The target is TsaB from Chitinophagaceae, the dimerization subunit (type 1) of the tRNA (adenosine(37)-N6)-threonylcarbamoyltransferase complex.

Target sequence: MSYILNIHIATETAIINIIKDGKILGTFTNNDTKQHASFLHTAIRELLQTHEVDIKKLSAVGVSAGPGSYTGIRVGLSTAKGLCYALHIPLITFNSLELMALSAIVAIGDAEALYCPMIDARRMEVYAALYDYKLLEIAPPSAMVVDENSFADILHSKKIYFTGSGIDKFKTITKNINSVFINCRISSESLCSVSWKKYYKKEFENIPYAQPLYIKDFYTILKR

Starting minibinder: MIIIEGLTKEQAEKFAIQMGKDLAESFPNFRQEESSSKDEDGEYFNLSYESDEEDFDYQLKLN

All structures and outcomes below were computed with a structural model, and however plausible, they remain predictions untested by experiment.

The first design changed the binder's aspartate 22 to tryptophan. In the binder's first helix, Asp22 lay against the target's Ser78 and formed a salt bridge with its Lys81. The calculation strongly disfavored the change and could not place the binder reliably. A bulky, neutral ring probably suited this polar site poorly.

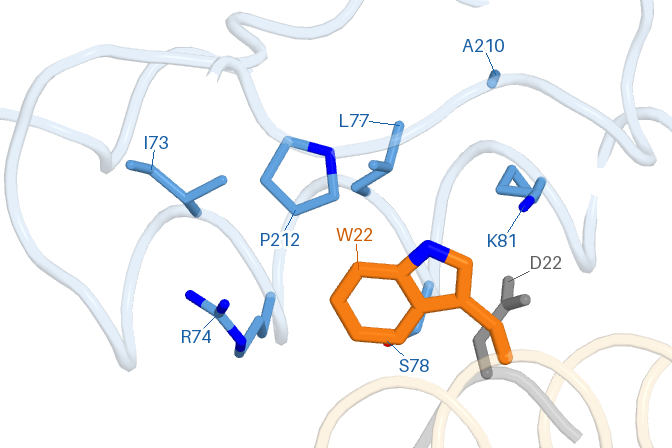
Aspartate 22 to tryptophan near the target's Arg74, Ser78 and Lys81, with the old side chain gray, the new one orange and target residues blue. The close-ups each come from a single predicted structure, whose polar contacts are dashed; a bond that most other predictions lack is treated as absent in the text.

Again from the starting design, glycine 6 was changed to isoleucine. This loop residue had only grazed the target's Ile55 and Lys56. The modelled interface deteriorated sharply, leaving the binding position uncertain. Such faint contacts do not explain the loss, though the loop may need a backbone shape that glycine adopts easily.

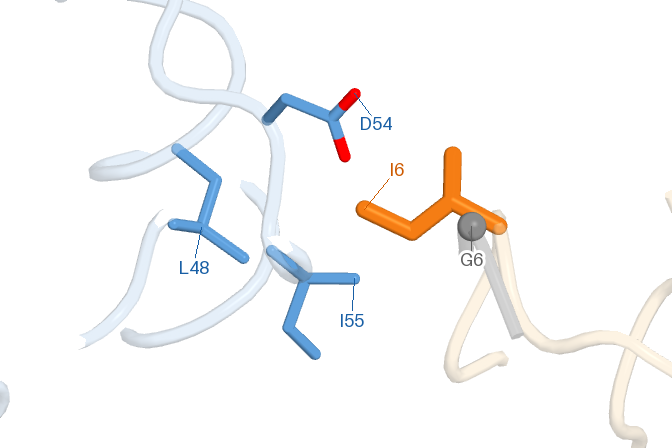
Glycine 6 to isoleucine near the target's Leu48, Asp54 and Ile55.

Next came aspartate 52 to phenylalanine, in a binder loop that made no lasting contact with the target. The change was expected to hurt. The ring found no steady partner either, so any cost may have arisen within the binder.

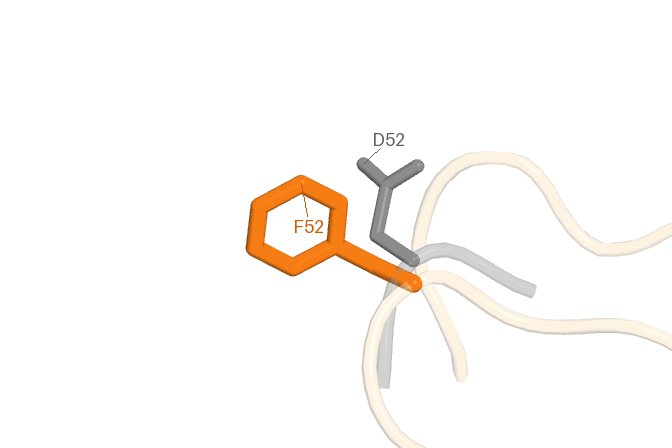
Aspartate 52 to phenylalanine, with no target residue close enough to draw.

One design combined phenylalanine 15 to asparagine with tyrosine 58 to tryptophan. Phe15, in the first helix, had rested on the target's Gly82 and Leu83, while Tyr58, in the fourth strand, had brushed its Val75 and Thr79. The pair was heavily disfavored, and no dependable model of the complex emerged. Losing nonpolar packing at position 15 is a plausible cause, but the larger ring at 58 may also have contributed.

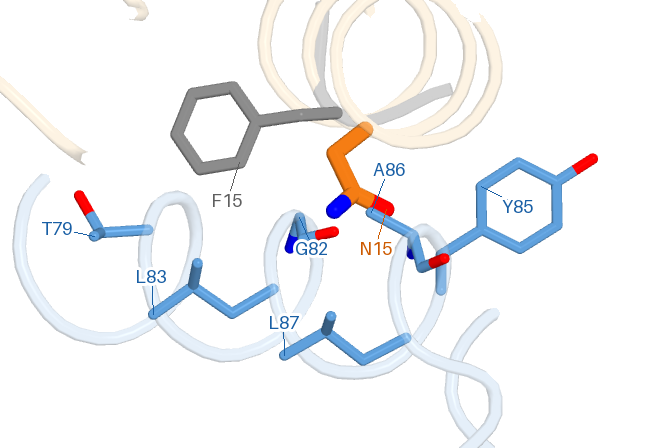
Phenylalanine 15 to asparagine, overlaid on the earlier design's pose, near the target's Gly82, Leu83 and Ala86.

Aspartate 22 to histidine was then paired with glutamate 54 to glycine. Asp22 had supplied the salt bridge to the target's Lys81, and Glu54, in a loop, had leaned on its Thr71. Together the changes were expected to hurt badly, and the binder's placement became doubtful. Removing the charge at 22 may again have mattered, although its effect cannot be separated from that of the glycine.

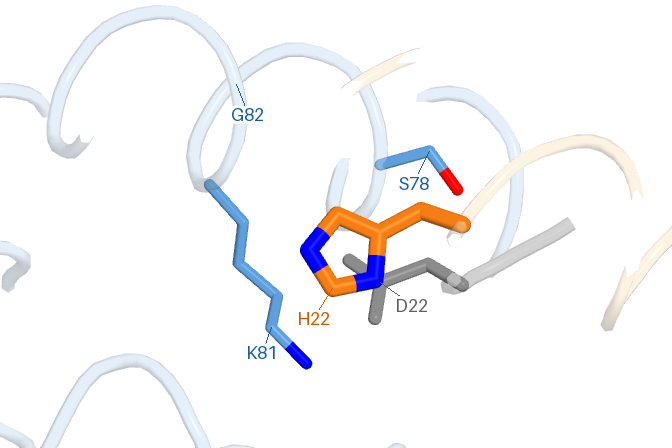
Aspartate 22 to histidine near the target's Ser78, Lys81 and Gly82.

Glutamate 53 to serine altered a loop residue that just reached the target's Tyr70. The modelled interface was essentially as good as before. Serine kept no steady contact, while hydrogen bonds appeared from the binder's Lys14 and Asp22 to the target's His88 and Ser78, respectively. Position 53 seemed to contribute little, and the starting design was retained.

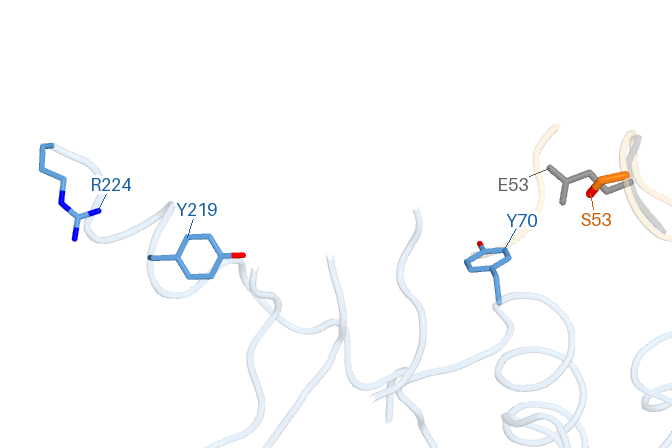
Glutamate 53 to serine near the target's Tyr70, Tyr219 and Arg224.

Another design joined phenylalanine 15 to serine with leucine 23 to aspartate. These helix residues had covered the target's Gly82 and Leu83, and its Ser78, respectively. The calculation weighed heavily against the pair and gave no trustworthy arrangement of the chains. Both changes put polar groups on the helix's contact face, which probably undermined its packing, though neither was tested alone.

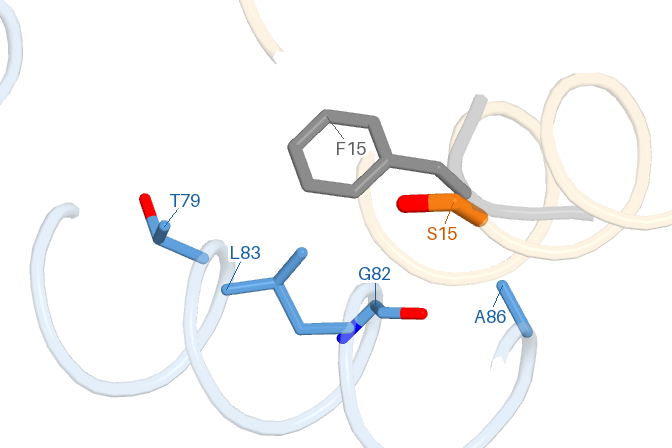
Phenylalanine 15 to serine near the target's Thr79, Gly82, Leu83 and Ala86.

Glutamine 18 to methionine was tried with phenylalanine 27 to tyrosine. Gln18, in the helix, had lain across the target's Lys81, Gly82 and Tyr85, and Phe27, in the following loop, against its Arg74. The modelled interface improved, and this became the best design so far. Both new residues kept the old contacts, with Met18 also reaching the target's Ile207 and Tyr27 its Tyr70. In the binder's first strand, Ile2 met the target's Ala37, and Ile3 traded the target's Arg45 for packing and a backbone hydrogen bond with His41. Broader nonpolar and aromatic contact may explain the gain, but the credit belongs to the pair.

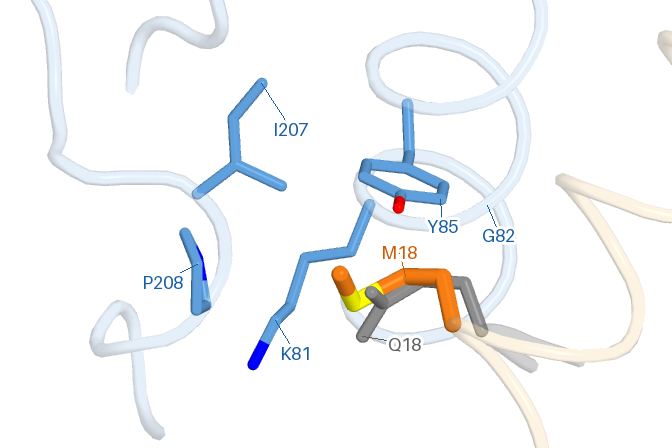
Glutamine 18 to methionine near the target's Lys81, Tyr85, Ile207 and Pro208.

On that new background, methionine 1 to tyrosine accompanied aspartate 22 to glutamate. Met1, at the chain's tip, had skimmed the target's His41. Asp22 by now formed salt bridges with the target's Arg74 and Lys81 and a hydrogen bond with its Ser78. This design was disfavored. Tyr1 remained peripheral, and Glu22 kept the bridge to Lys81 but lost the bonds to Arg74 and Ser78. The binder's Ile2 and Tyr27 also let go of Ala37 and Tyr70. Glutamate's extra length may have misplaced the charge, although the tyrosine could share the blame.

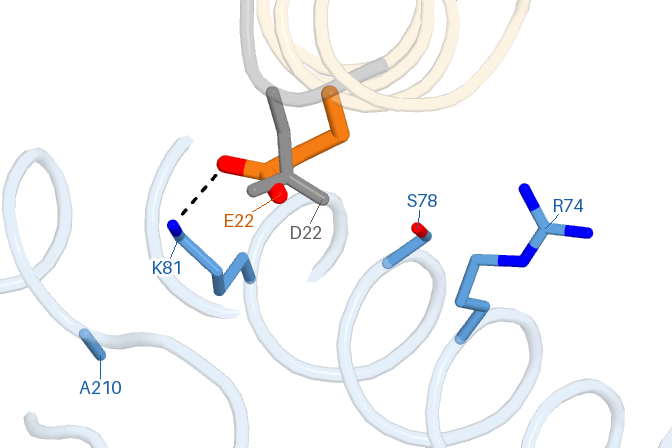
Aspartate 22 to glutamate near the target's Arg74, Ser78 and Lys81.

Glutamine 11 to glycine removed a helix side chain that sat on the target's Ala86. The modelled interface deteriorated. Glycine hardly reached Ala86, and the binder's Lys14 shifted from that residue to the target's His88, while the binder's Leu7 moved onto Ala86. The rearrangement apparently did not make up for the loss, and glycine may also have loosened the helix.

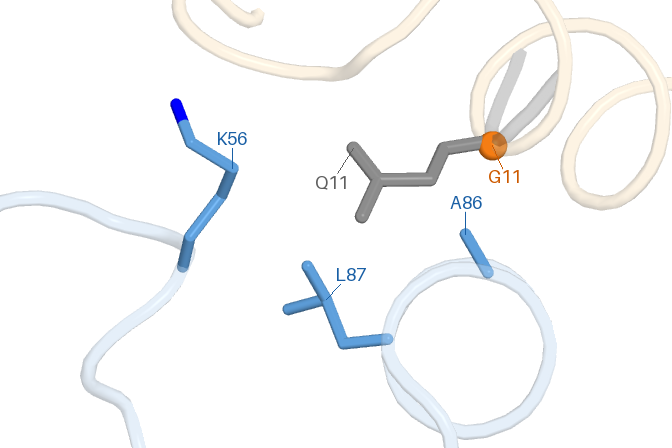
Glutamine 11 to glycine near the target's Lys56, Ala86 and Leu87.

Isoleucine 17 to valine shortened a helix residue with no consistent target contact. The calculation showed no real preference, so the change was not kept. Val17 only grazed the target's Tyr85, as would fit a position at the margin of the interface.

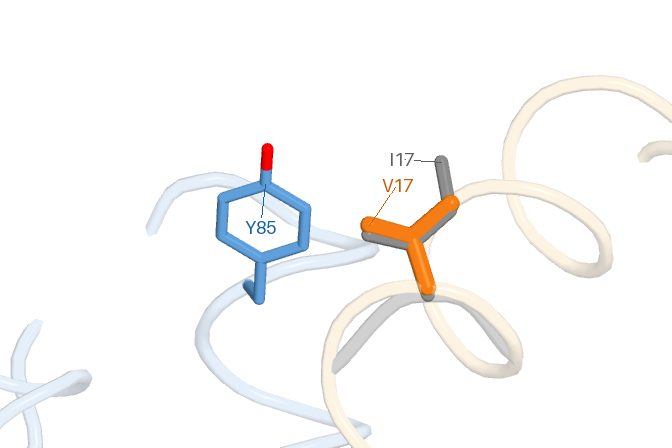
Isoleucine 17 to valine near the target's Tyr85.

Aspartate 22 to lysine reversed the charge that had engaged the target's Arg74, Ser78 and Lys81. It was expected to hurt severely, and the model no longer settled on a credible complex. Lysine probably replaced attraction with repulsion, consistent with the poor showing of every other design that gave up this aspartate.

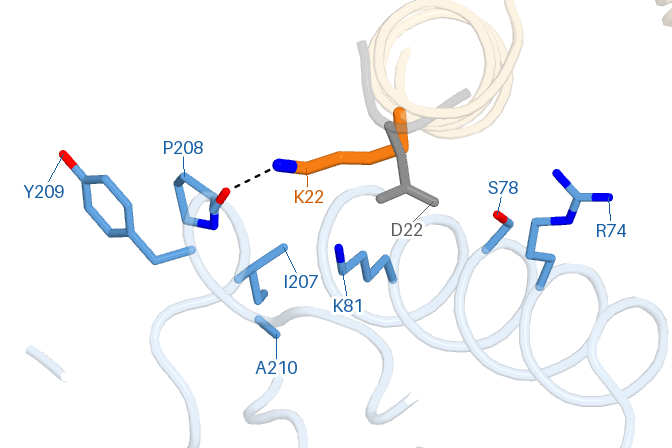
Aspartate 22 to lysine near the target's Arg74, Ser78 and Lys81.

Tyrosine 27 to arginine was combined with phenylalanine 56 to arginine. Tyr27 had packed against the target's Tyr70 and Arg74, and Phe56, in the fourth strand, against its Val75. The calculation disfavored the combination. Arg27 hydrogen-bonded to Tyr70, Arg56 still touched Val75, and the binder's Ile17 gained contact with the target's Tyr85. Both arginines, however, lay close to the target's Arg74, and repulsion likely outweighed those contacts.

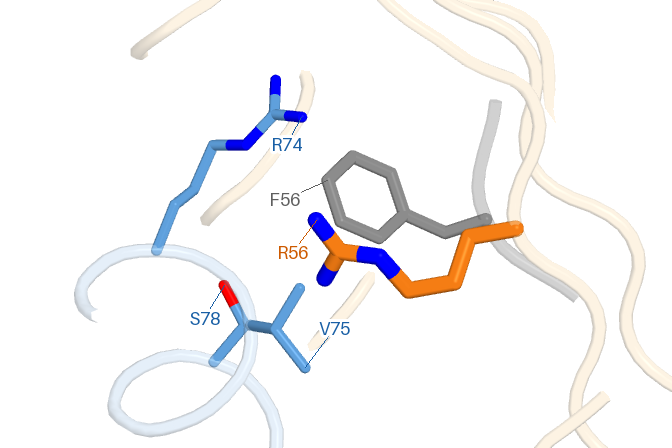
Phenylalanine 56 to arginine near the target's Arg74, Val75 and Ser78.

Methionine 19 to glycine took away a helix side chain that pressed on the target's Ser78. The modelled interface deteriorated greatly. Gly19 scarcely met Ser78, and the binder shifted. Its Asp22 lost the hydrogen bond to Ser78 and the packing against Lys81, and its Tyr27 came off Arg74. Some side chain here seemed necessary to seat or stabilize the helix.

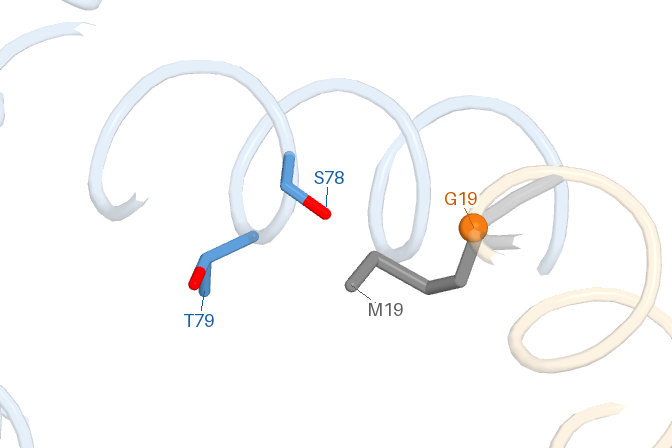
Methionine 19 to glycine near the target's Ser78 and Thr79.

Methionine 19 to valine put a short, branched side chain at the same contact with the target's Ser78. The calculation strongly favored it, making this the best design so far. Val19 still packed against Ser78, and the binder's Met18 extended to the target's Pro208, although its Leu7 lost touch with the target's Ile55. The contacts alone hardly explain so large a gain. Valine may have filled a space that glycine left empty, while fitting it more neatly than the long methionine.

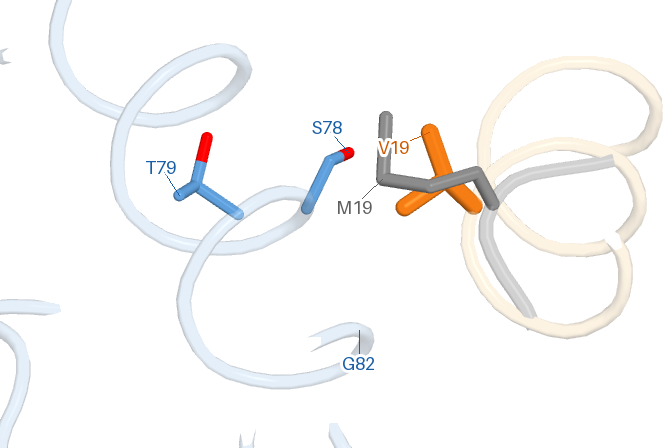
Methionine 19 to valine near the target's Ser78, Thr79 and Gly82.

With Val19 in place, glutamate 5 was changed to aspartate. Glu5, in the first strand, had been forming a salt bridge with the target's Arg45. The change was expected to help and was carried forward. Asp5 kept the bridge, packed against Arg45 and hydrogen-bonded to the target's Gln49. Nearby, the binder's Met1 gained packing and a backbone hydrogen bond with the target's His41, while Ile3 lost its own bond there and Ile2 moved from the target's Ala37 to Leu40. The shorter acid may have drawn the strand into a closer fit.

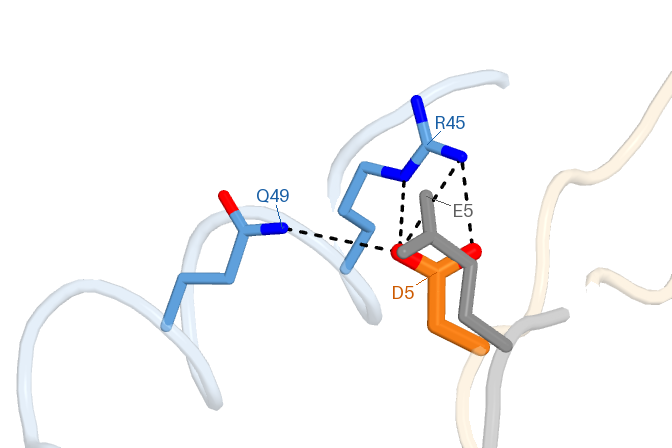
Glutamate 5 to aspartate near the target's Arg45 and Gln49.

Lysine 14 to alanine trimmed a helix residue lying on the target's Tyr85 and Ala86. The modelled interface neither improved nor deteriorated appreciably, and lysine was retained. Alanine preserved both contacts, although the binder's Asp5 lost its salt bridge to the target's Arg45. The useful packing at position 14 probably came from atoms near the backbone.

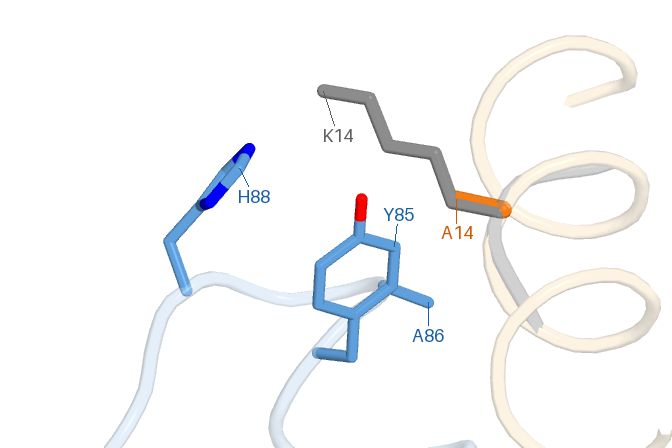
Lysine 14 to alanine near the target's Tyr85, Ala86 and His88.

The best design overall carried glutamate 5 to aspartate, glutamine 18 to methionine, methionine 19 to valine and phenylalanine 27 to tyrosine. The calculation favored it strongly over the starting design and modelled its interface with confidence.

Final sequence: MIIIDGLTKEQAEKFAIMVGKDLAESYPNFRQEESSSKDEDGEYFNLSYESDEEDFDYQLKLN

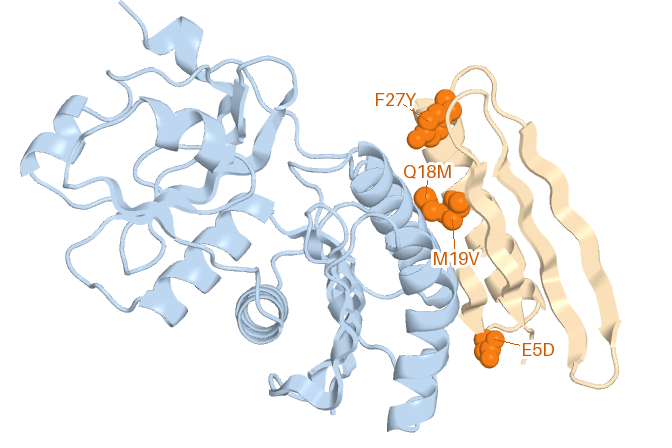
The whole final complex, with the target pale blue, the binder pale orange and the side chains that differ from the start shown as orange spheres.

Against this target, the predictions favor a binder helix laid along the helical surface from Arg74 to Ala86. Its clearest requirement is aspartate at position 22, facing the target's Arg74, Ser78 and Lys81, together with a compact nonpolar residue, valine, at 19. Methionine at 18 and tyrosine at 27, favored as a pair, extend the contact toward the target's Ile207, Pro208 and Tyr70. Phenylalanines at 15 and 56 and leucine at 23 appear worth keeping, though they were only replaced in combinations. In the first strand, aspartate at 5 is preferred opposite the target's Arg45 and Gln49. Binder positions 14, 17 and 53 tolerated smaller side chains.

The predictions argue against positive charge near the target's Arg74 and Lys81, a bulky ring at binder position 22, glycine at helix positions 11 or 19, and probably small polar residues in place of the helix's nonpolar contacts. They also favor leaving the binder's loop residues Gly6 and Asp52 alone, since a large hydrophobic replacement at either was expected to hurt despite how little these residues touched the target.